User: The target is SsgA, a Streptomyces sporulation and cell division protein. Where does my nanobody meet it?

Target sequence: MSPVIEVHARARLITDGPLTRPVPVDLRYDAADDPRTVHITLPDGTDWAFGRDLLERGLRTPIERGAVRVWPCGRTQLIVELHSTDGVEVFQFEIRTLIRFLARTRAQAPATAAPPEGTAEKPPSRTTPRTDRGAQPAHG

Starting nanobody: DVQLQESGGGLVQAGGSLRLSCAASGSISRLYMVGWWRQAPGKEREFVARIIRMRITKLADSVKGRFTISIDSAENTLALQMNRLKPEDTAVYYCFAFFGEYYWGQGTQVTVSS

Backbone model:
């Protein structure tokens, strides 16, 4: 059973002007639950789940999938937009924090972590539901 | 780094119109957010309007229906069209941008006389 990776990070909530607000968030990865998914947990307990690959690719170029958009912004920062029925929350992270988190997820990922093109070597059972997945749900 | 320069401020009668422009040193389309703040004498800075990712606009309630924010990509400028001006709109107007951090212009004075 792989241990859960949890990083307590400080993000900055982007406001409508010159003031950003520091917000503690938890970055989480649980390979036993889903080795392809990472989580951002907000202070109110809201949990966002999305693809690990989306975050990795988003470090270098703007990318979106479903309710999550990732946008490199500035020299060393990344924007993560979280779209919900209640609106959009916009968070800025230091890229170094995300790189360290992702590196830990790779060290913990099981041998069945597939290449980006979906050449998975180990189907879960009689089916391979992870090879045709689209956008990740918020709990997933 | 991003350098911003405002222009178009001046003196105008109440009920009149004024258009502010903000020139950016780099391509405005690459900035995450651009917008306007204002500061009246003896008051704290006040949000006026902004555009996120060239698309998502927001205006302060106090200026909705009177002000319009826009980007001219060909001229690489941010604009604020201010209509039906009131004496309460008198302030120094600052252009701002966000790209990793905030950047500010020098400000342009808008004075609305009654």
């Amino acid at each position: 059973m792989s241990p859960v990776i949890e990083v307590h990070a400080r993000a900055r909530l982007i406001t409508d002007g010159p003031l950003t607000r520091p917000v503690p968030v938890d970055l989480r990865y649980d390979a036993a639950d889903d080795p392809r998914t990472v989580h951002i947990t907000l202070p109110d307990g809201t949990d966002w789940a999305f693809g690990r690959d989306l975050l990795e690719r988003g470090l270098r170029t703007p990318i979106e999938r479903g309710a999550v958009r990732v946008w490199p912004c500035g020299r060393t920062q990344l924007i993560v937009e979280l779209h919900s029925t209640d609106g959009v929350e916009v968070f800025q992270f230091e890229i170094r924090t995300l790189i360290r988190f992702l590196a830990r997820t790779r060290a913990q990922a099981p041998a069945t972590a597939a290449p980006p093109e979906g050449t998975a070597e180990k189907p879960p059972s009689r089916t391979t539901p992870r090879t045709d997945r689209g956008a990740q749900p918020a709990h997933g | 780094d991003v350098q911003l320069q405002e222009s178009g401020g001046g003196l105008v009668q109440a009920g009149g119109s004024l258009r502010l422009s903000c020139a950016a040193s780099g391509s405005i389309s690459r900035l995450y957010m651009v917008g306007w703040w204002r500061q009246a004498p003896g008051k704290e800075r006040e949000f006026v309007a902004r555009i996120i990712r060239m698309r998502i606009t927001k205006l302060a309630d106090s200026v909705k229906g009177r002000f319009t924010i826009s980007i001219d990509s060909a001229e690489n400028t941010l604009a604020l069209q201010m209509n039906r001006l009131k004496p309460e709109d008198t302030a120094v107007y600052y252009c701002f941008a966000f790209f990793g951090e905030y950047y500010w212009g020098q400000g342009t004075q808008v004075t609305v006389s009654s």

Model: The site combines a target loop, I14 to T20, with strands carrying hydrophobic W71, C73, I79 and V90 beside polar R69, E81 and Q92. Numbering is sequential along each chain, not an antibody scheme. All structures and binding outcomes here are computed rather than measured.

User: Binder Y32 touches target W71, C73, I79 and V90 and hydrogen-bonds to E81; binder F99 rests on target C73 and G74. Suppose we had Y to R at position 32 and F to W at 99. Would this be a poorer binder?

Model: Yes, a far poorer one, by prediction. It cannot be placed reliably. Losing the tyrosine's packing may be responsible, but neither replacement is isolated.

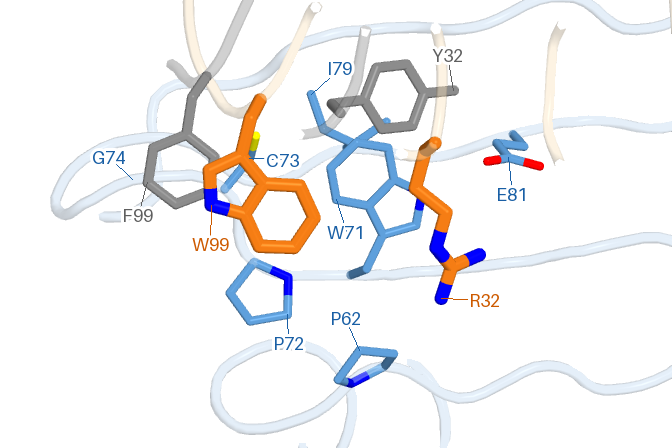
Y to R at 32 and F to W at 99 near target W71, C73 and E81, with old side chains gray, new ones orange and target residues blue. Here and below, any dashes link polar atoms that lie close in one sampled model; the description keeps to bonds found in a majority of the models.

User: Is F to L at position 99 alone, against target C73 and G74, an improvement over the parent, our best design so far?

Model: No, it's predicted to be on par. Leucine keeps both contacts, which apparently need no aromatic ring.

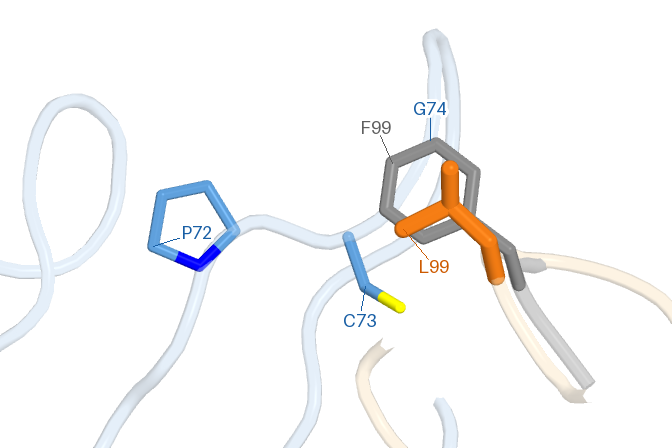
F to L at 99 beside target C73 and G74.

User: Binder G100 makes a backbone hydrogen bond to target Q92. Rank G to N at position 100 against the parent: which binds more strongly?

Model: Neither; they look equivalent as modelled. Asparagine keeps that bond, plausibly because it doesn't depend on the binder's side chain.

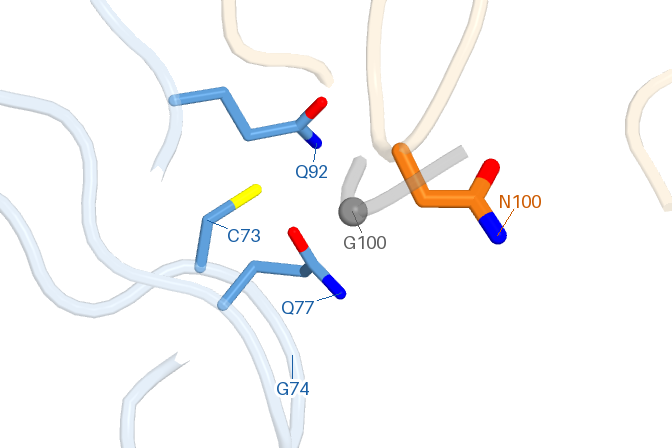
G to N at 100 near target Q77 and Q92.

User: Binder F98 lies against target I14 and C73. In which direction does F to K at position 98 push binding?

Model: Nowhere; predicted binding stays put. Lysine still touches target I14 and hydrogen-bonds to Q92, perhaps compensating for the lost ring.

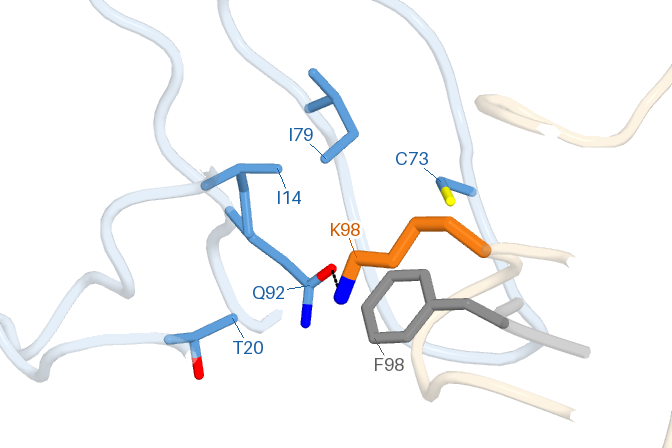
F to K at 98 near target I14, C73 and Q92.

User: Binder F99 covers target C73 and G74, while binder E101 grazes target Q92. What's the effect of F to D at position 99 with E to D at 101?

Model: Positive, by prediction, and this variant becomes the parent. Binder D99 touches target C73, binder D101 has no lasting contact, and binder F98 shifts from target C73 to I79. That repacking may help, but neither replacement can take sole credit.

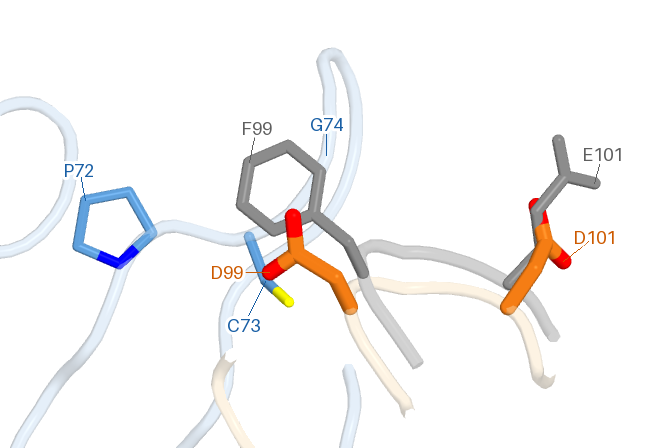
F to D at 99 and E to D at 101, with target C73 and G74.

User: Binder R50 brushes target V88, and the binder's G100 backbone bonds to target Q92. Suppose we had R to E at position 50 and G to P at 100. Would binding be poorer?

Model: Yes, far poorer in the prediction, with no dependable placement. The charge reversal could be costly, as could proline's rigid backbone and missing amide hydrogen.

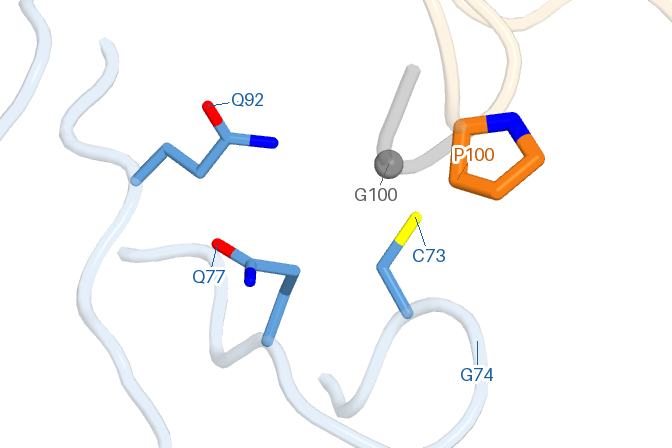
G to P at 100 near target Q77 and Q92.

User: Binder Y32 sits on the hydrophobic patch and hydrogen-bonds to target E81; binder I52 skims target E81 and V90. Is Y to F at position 32 with I to E at 52 an improvement?

Model: No, it's a large predicted step backward. No clear binding arrangement emerges. Phenylalanine lacks the bonding hydroxyl, and glutamate would bring negative charge near target E81; either might hurt.

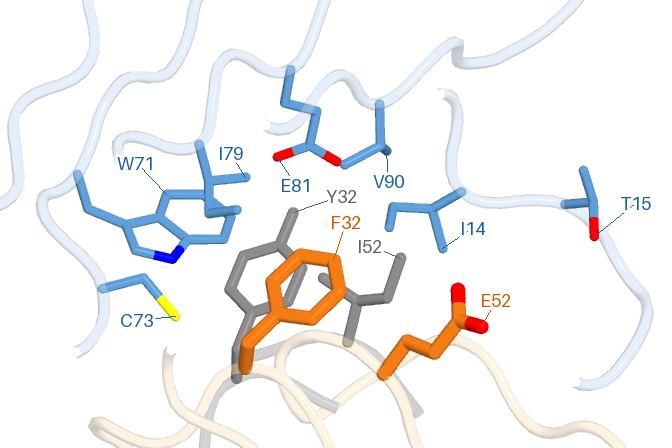
Y to F at 32 and I to E at 52 near target W71, E81 and V90.

User: Binder G100 bonds to target Q92, and binder Y102 leans on target T20. Rank G to K at position 100 plus Y to G at 102 against the parent.

Model: The parent is predicted to bind far more strongly. The variant's position is uncertain; added bulk at 100 or the lost ring at 102 may unsettle the binder's CDR3 loop.

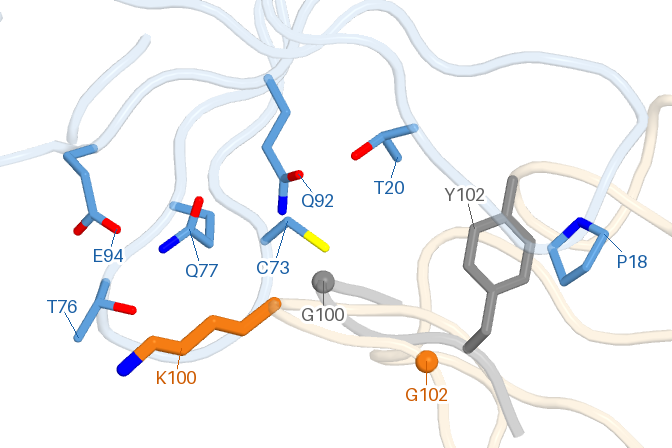
G to K at 100 and Y to G at 102 near target P18, T20 and Q92.

User: Binder R53 touches target W71 and forms a salt bridge with E81, but also lies against the target's positive R69. In which direction does R to Y at position 53 push binding?

Model: Upward, as computed, making this the parent. Tyrosine keeps the contact with target W71. Elsewhere, binder R50 bonds to the target's T15 backbone and binder F96 meets target G17 and P18, while binder G100 loses its bond. Relief from charge repulsion may offset the lost salt bridge.

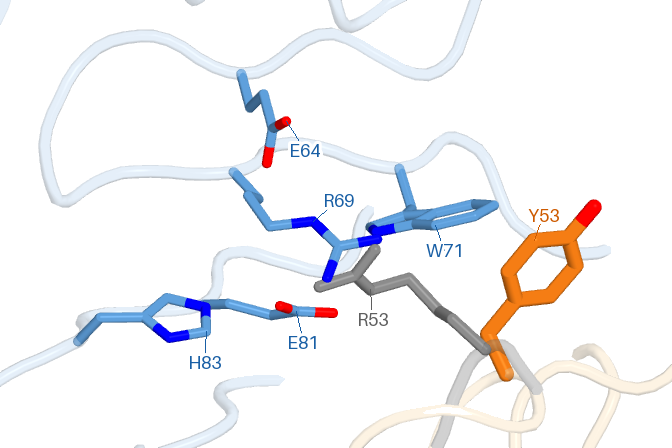
R to Y at 53 near target R69, W71 and E81.

User: Binder I52 lightly touches target E81, V88 and V90. What's the effect of I to L at position 52?

Model: Positive in the prediction, so leucine is carried forward. It makes the same faint contacts, and binder M33 gains one with target G17. These small differences don't really explain the gain.

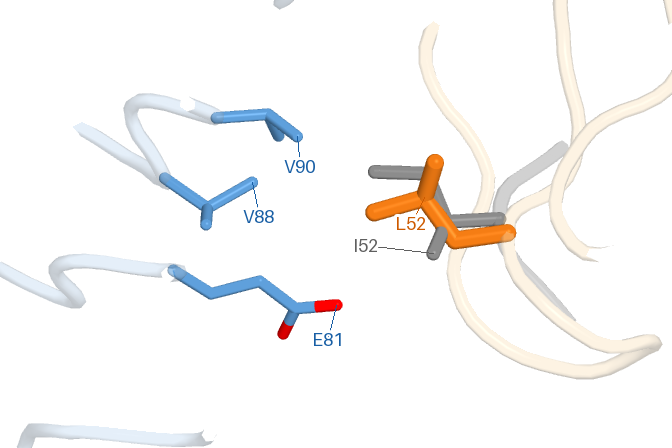
I to L at 52 near target E81, V88 and V90.

User: Binder D99 now only grazes target C73 and G74. Suppose D to F at position 99 were present. Would this be a poorer binder?

Model: Yes, a far poorer one, as modelled. Phenylalanine settles against both residues, but binder M33 loses target I14 and G17, and binder R50 loses target T15, although other contacts form. Aspartate may allow a better overall seating, so more local packing need not help.

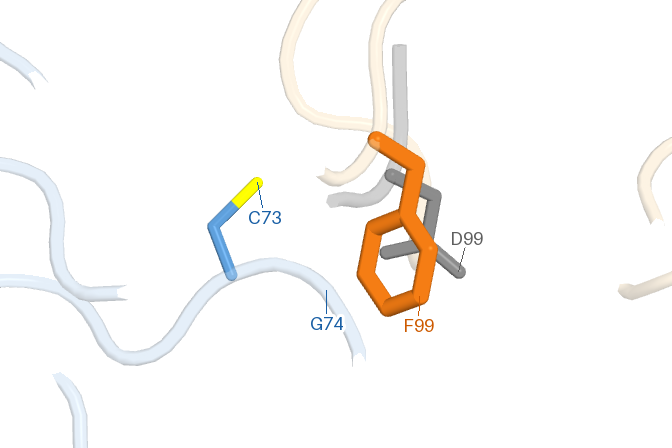
D to F at 99 beside target C73 and G74.

User: Binder F98 now contacts target I14, C73, I79 and Q92. Is F to L at position 98 an improvement?

Model: No, it's a predicted step backward. Leucine keeps target I14 and C73 but misses I79 and Q92. Its shorter reach probably costs more than new contacts elsewhere repay.

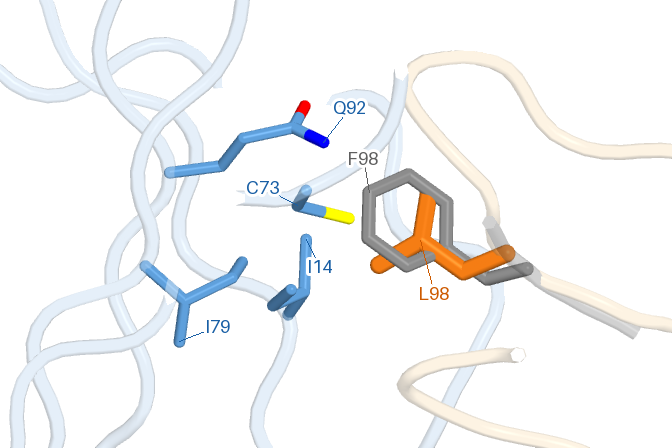
F to L at 98 among target I14, C73, I79 and Q92.

User: Binder Y53 rests on target R69 and W71, now hydrogen-bonding to R69. Rank Y to R at position 53 against the parent.

Model: Neither leads; predicted binding is equivalent, and tyrosine stays. Arginine regains the salt bridge to target E81 along with the like charge beside R69. Tyrosine's earlier advantage seems to depend on context, since this parent carries L52.

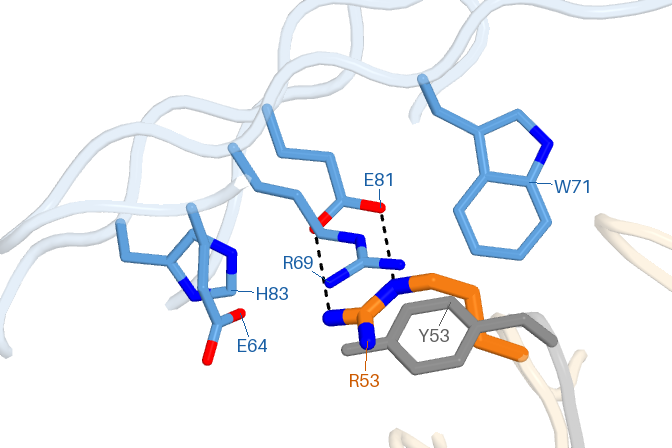
Y to R at 53 near target R69, W71 and E81.

User: Binder I56 brushes target H83, and binder D99 skims target C73 and G74. In which direction does I to P at position 56 with D to F at 99 push binding?

Model: Steeply downward, by prediction. Proline makes no stable contact, phenylalanine covers target C73 and G74, and binder M33 and R50 again lose their loop contacts. This resembles the replacement at 99 alone, leaving proline's share unclear.

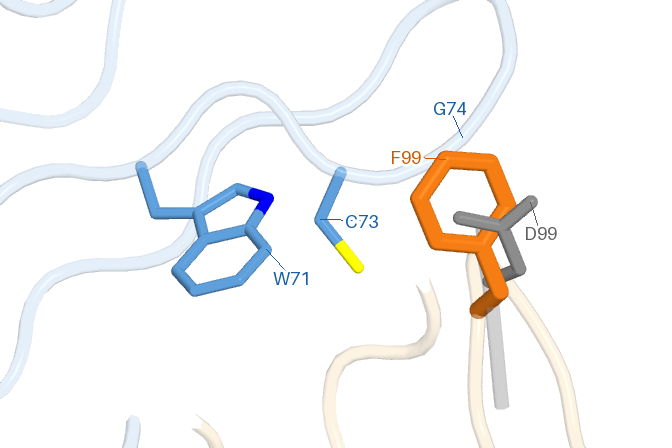
D to F at 99 near target W71, C73 and G74.

User: What's the effect of F to P at position 98, where the ring meets target I14, C73, I79 and Q92?

Model: Negative, and strongly so in the prediction. No trustworthy complex results. Proline probably sacrifices the ring's packing while constraining the binder's loop.

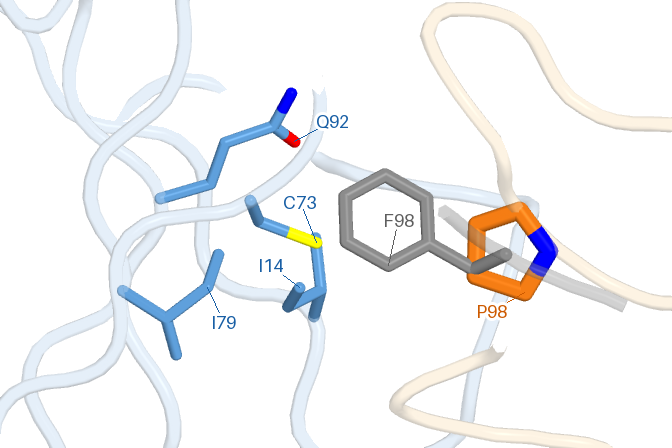
F to P at 98, overlaid on the parent's pose, with target I14, C73, I79 and Q92.

User: Binder R30 has no persistent target contact, and binder I56 just reaches target H83. Suppose we had R to D at position 30 and I to P at 56. Would binding be poorer?

Model: Yes, far poorer, as computed. Neither new residue holds a target contact, although binder R55 gains salt bridges to target E64 and E81. The contacts don't explain the drop.

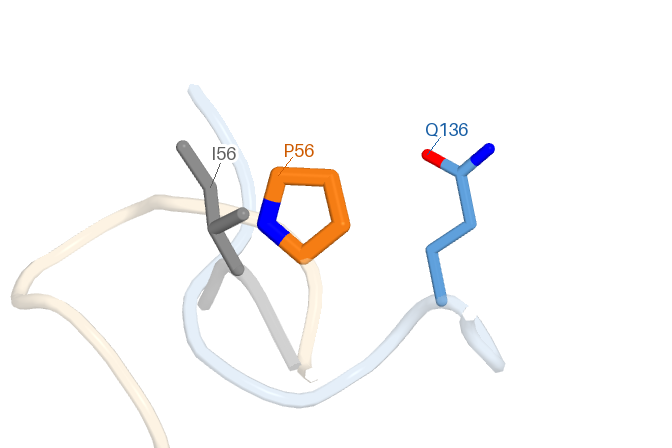
I to P at 56, with the parent overlaid on the variant's pose and target Q136 drawn.

User: Binder F96 lies on target G17 and P18; binder G100 grazes target C73, G74, Q77 and Q92. Is F to R at position 96 with G to P at 100 an improvement?

Model: No, it's a large step backward in predicted binding, with no reliable orientation. Burying a charge against the target loop or stiffening the binder's backbone could each be responsible.

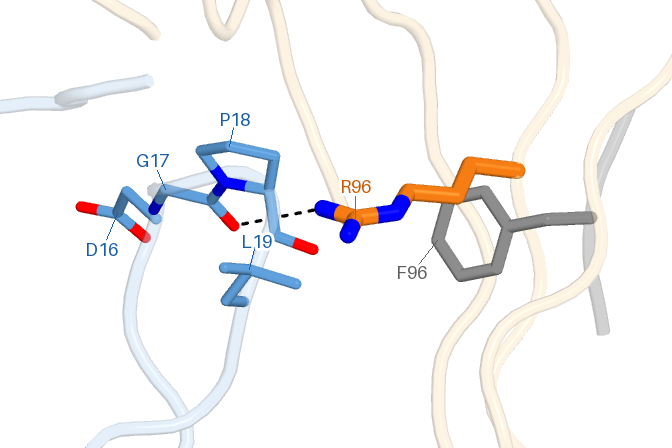
F to R at 96 beside target D16, G17, P18 and L19.

User: Rank F to M at position 98, replacing the ring against target I14, C73, I79 and Q92, against the parent.

Model: The parent is expected to bind far more strongly. The variant finds no convincing placement, so hydrophobicity alone seems insufficient. Ring shape may matter in this parent, although an earlier one tolerates lysine.

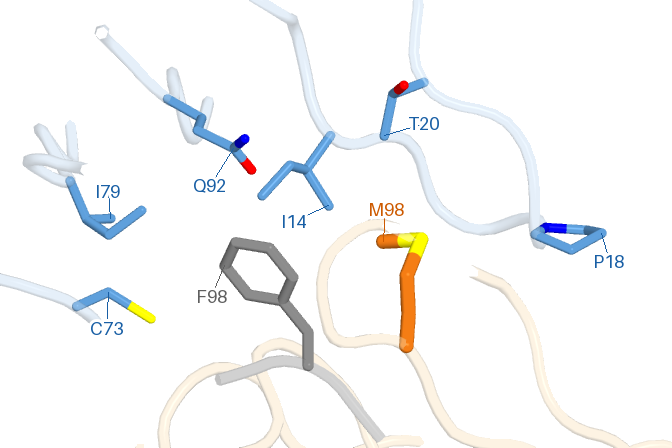
F to M at 98 among target I14, C73, I79 and Q92.

User: Which design is best overall?

Model: It carries I to L at position 52, R to Y at 53, F to D at 99 and E to D at 101. It is predicted to bind far better than the start, with moderate confidence in its interface.

Final sequence: DVQLQESGGGLVQAGGSLRLSCAASGSISRLYMVGWWRQAPGKEREFVARILYMRITKLADSVKGRFTISIDSAENTLALQMNRLKPEDTAVYYCFAFDGDYYWGQGTQVTVSS

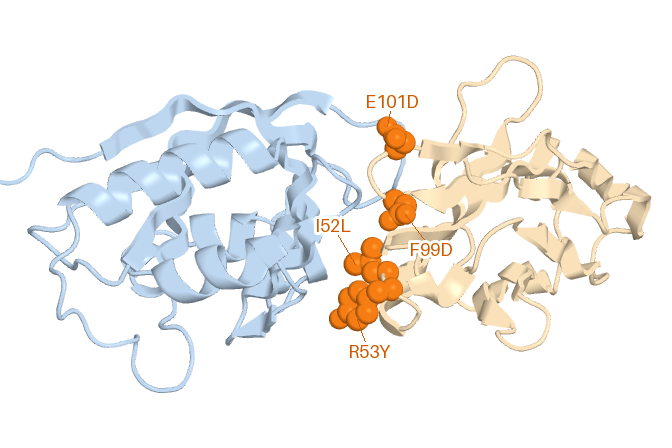
The final complex, with the target pale blue, the binder pale orange and side chains that differ from the start as orange spheres.

User: What does this target want from a binder?

Model: The predictions favor aromatic side chains over the strands: binder Y32 covering target W71, C73, I79 and V90 while bonding to E81, and binder F98 spanning target I14, C73, I79 and Q92. Around the target loop, the favored design packs M33, W37, F47, F96, Y102 and W104, with binder R50 bonding to the target's T15 backbone and binder K58 pairing with target D16. Of all these positions, only 98 is varied alone.

At the binder's lighter contacts, the predictions prefer leucine to isoleucine at 52 and small, acidic aspartate to phenylalanine at 99. Position 53 accepts tyrosine or arginine once L52 is present. They disfavor leucine, methionine and proline at 98. Proline at 56 or 100, lysine at 100, acids at 30, 50 or 52, and replacing the aromatics at 32, 96 or 102 also look risky, though that evidence comes only from paired replacements.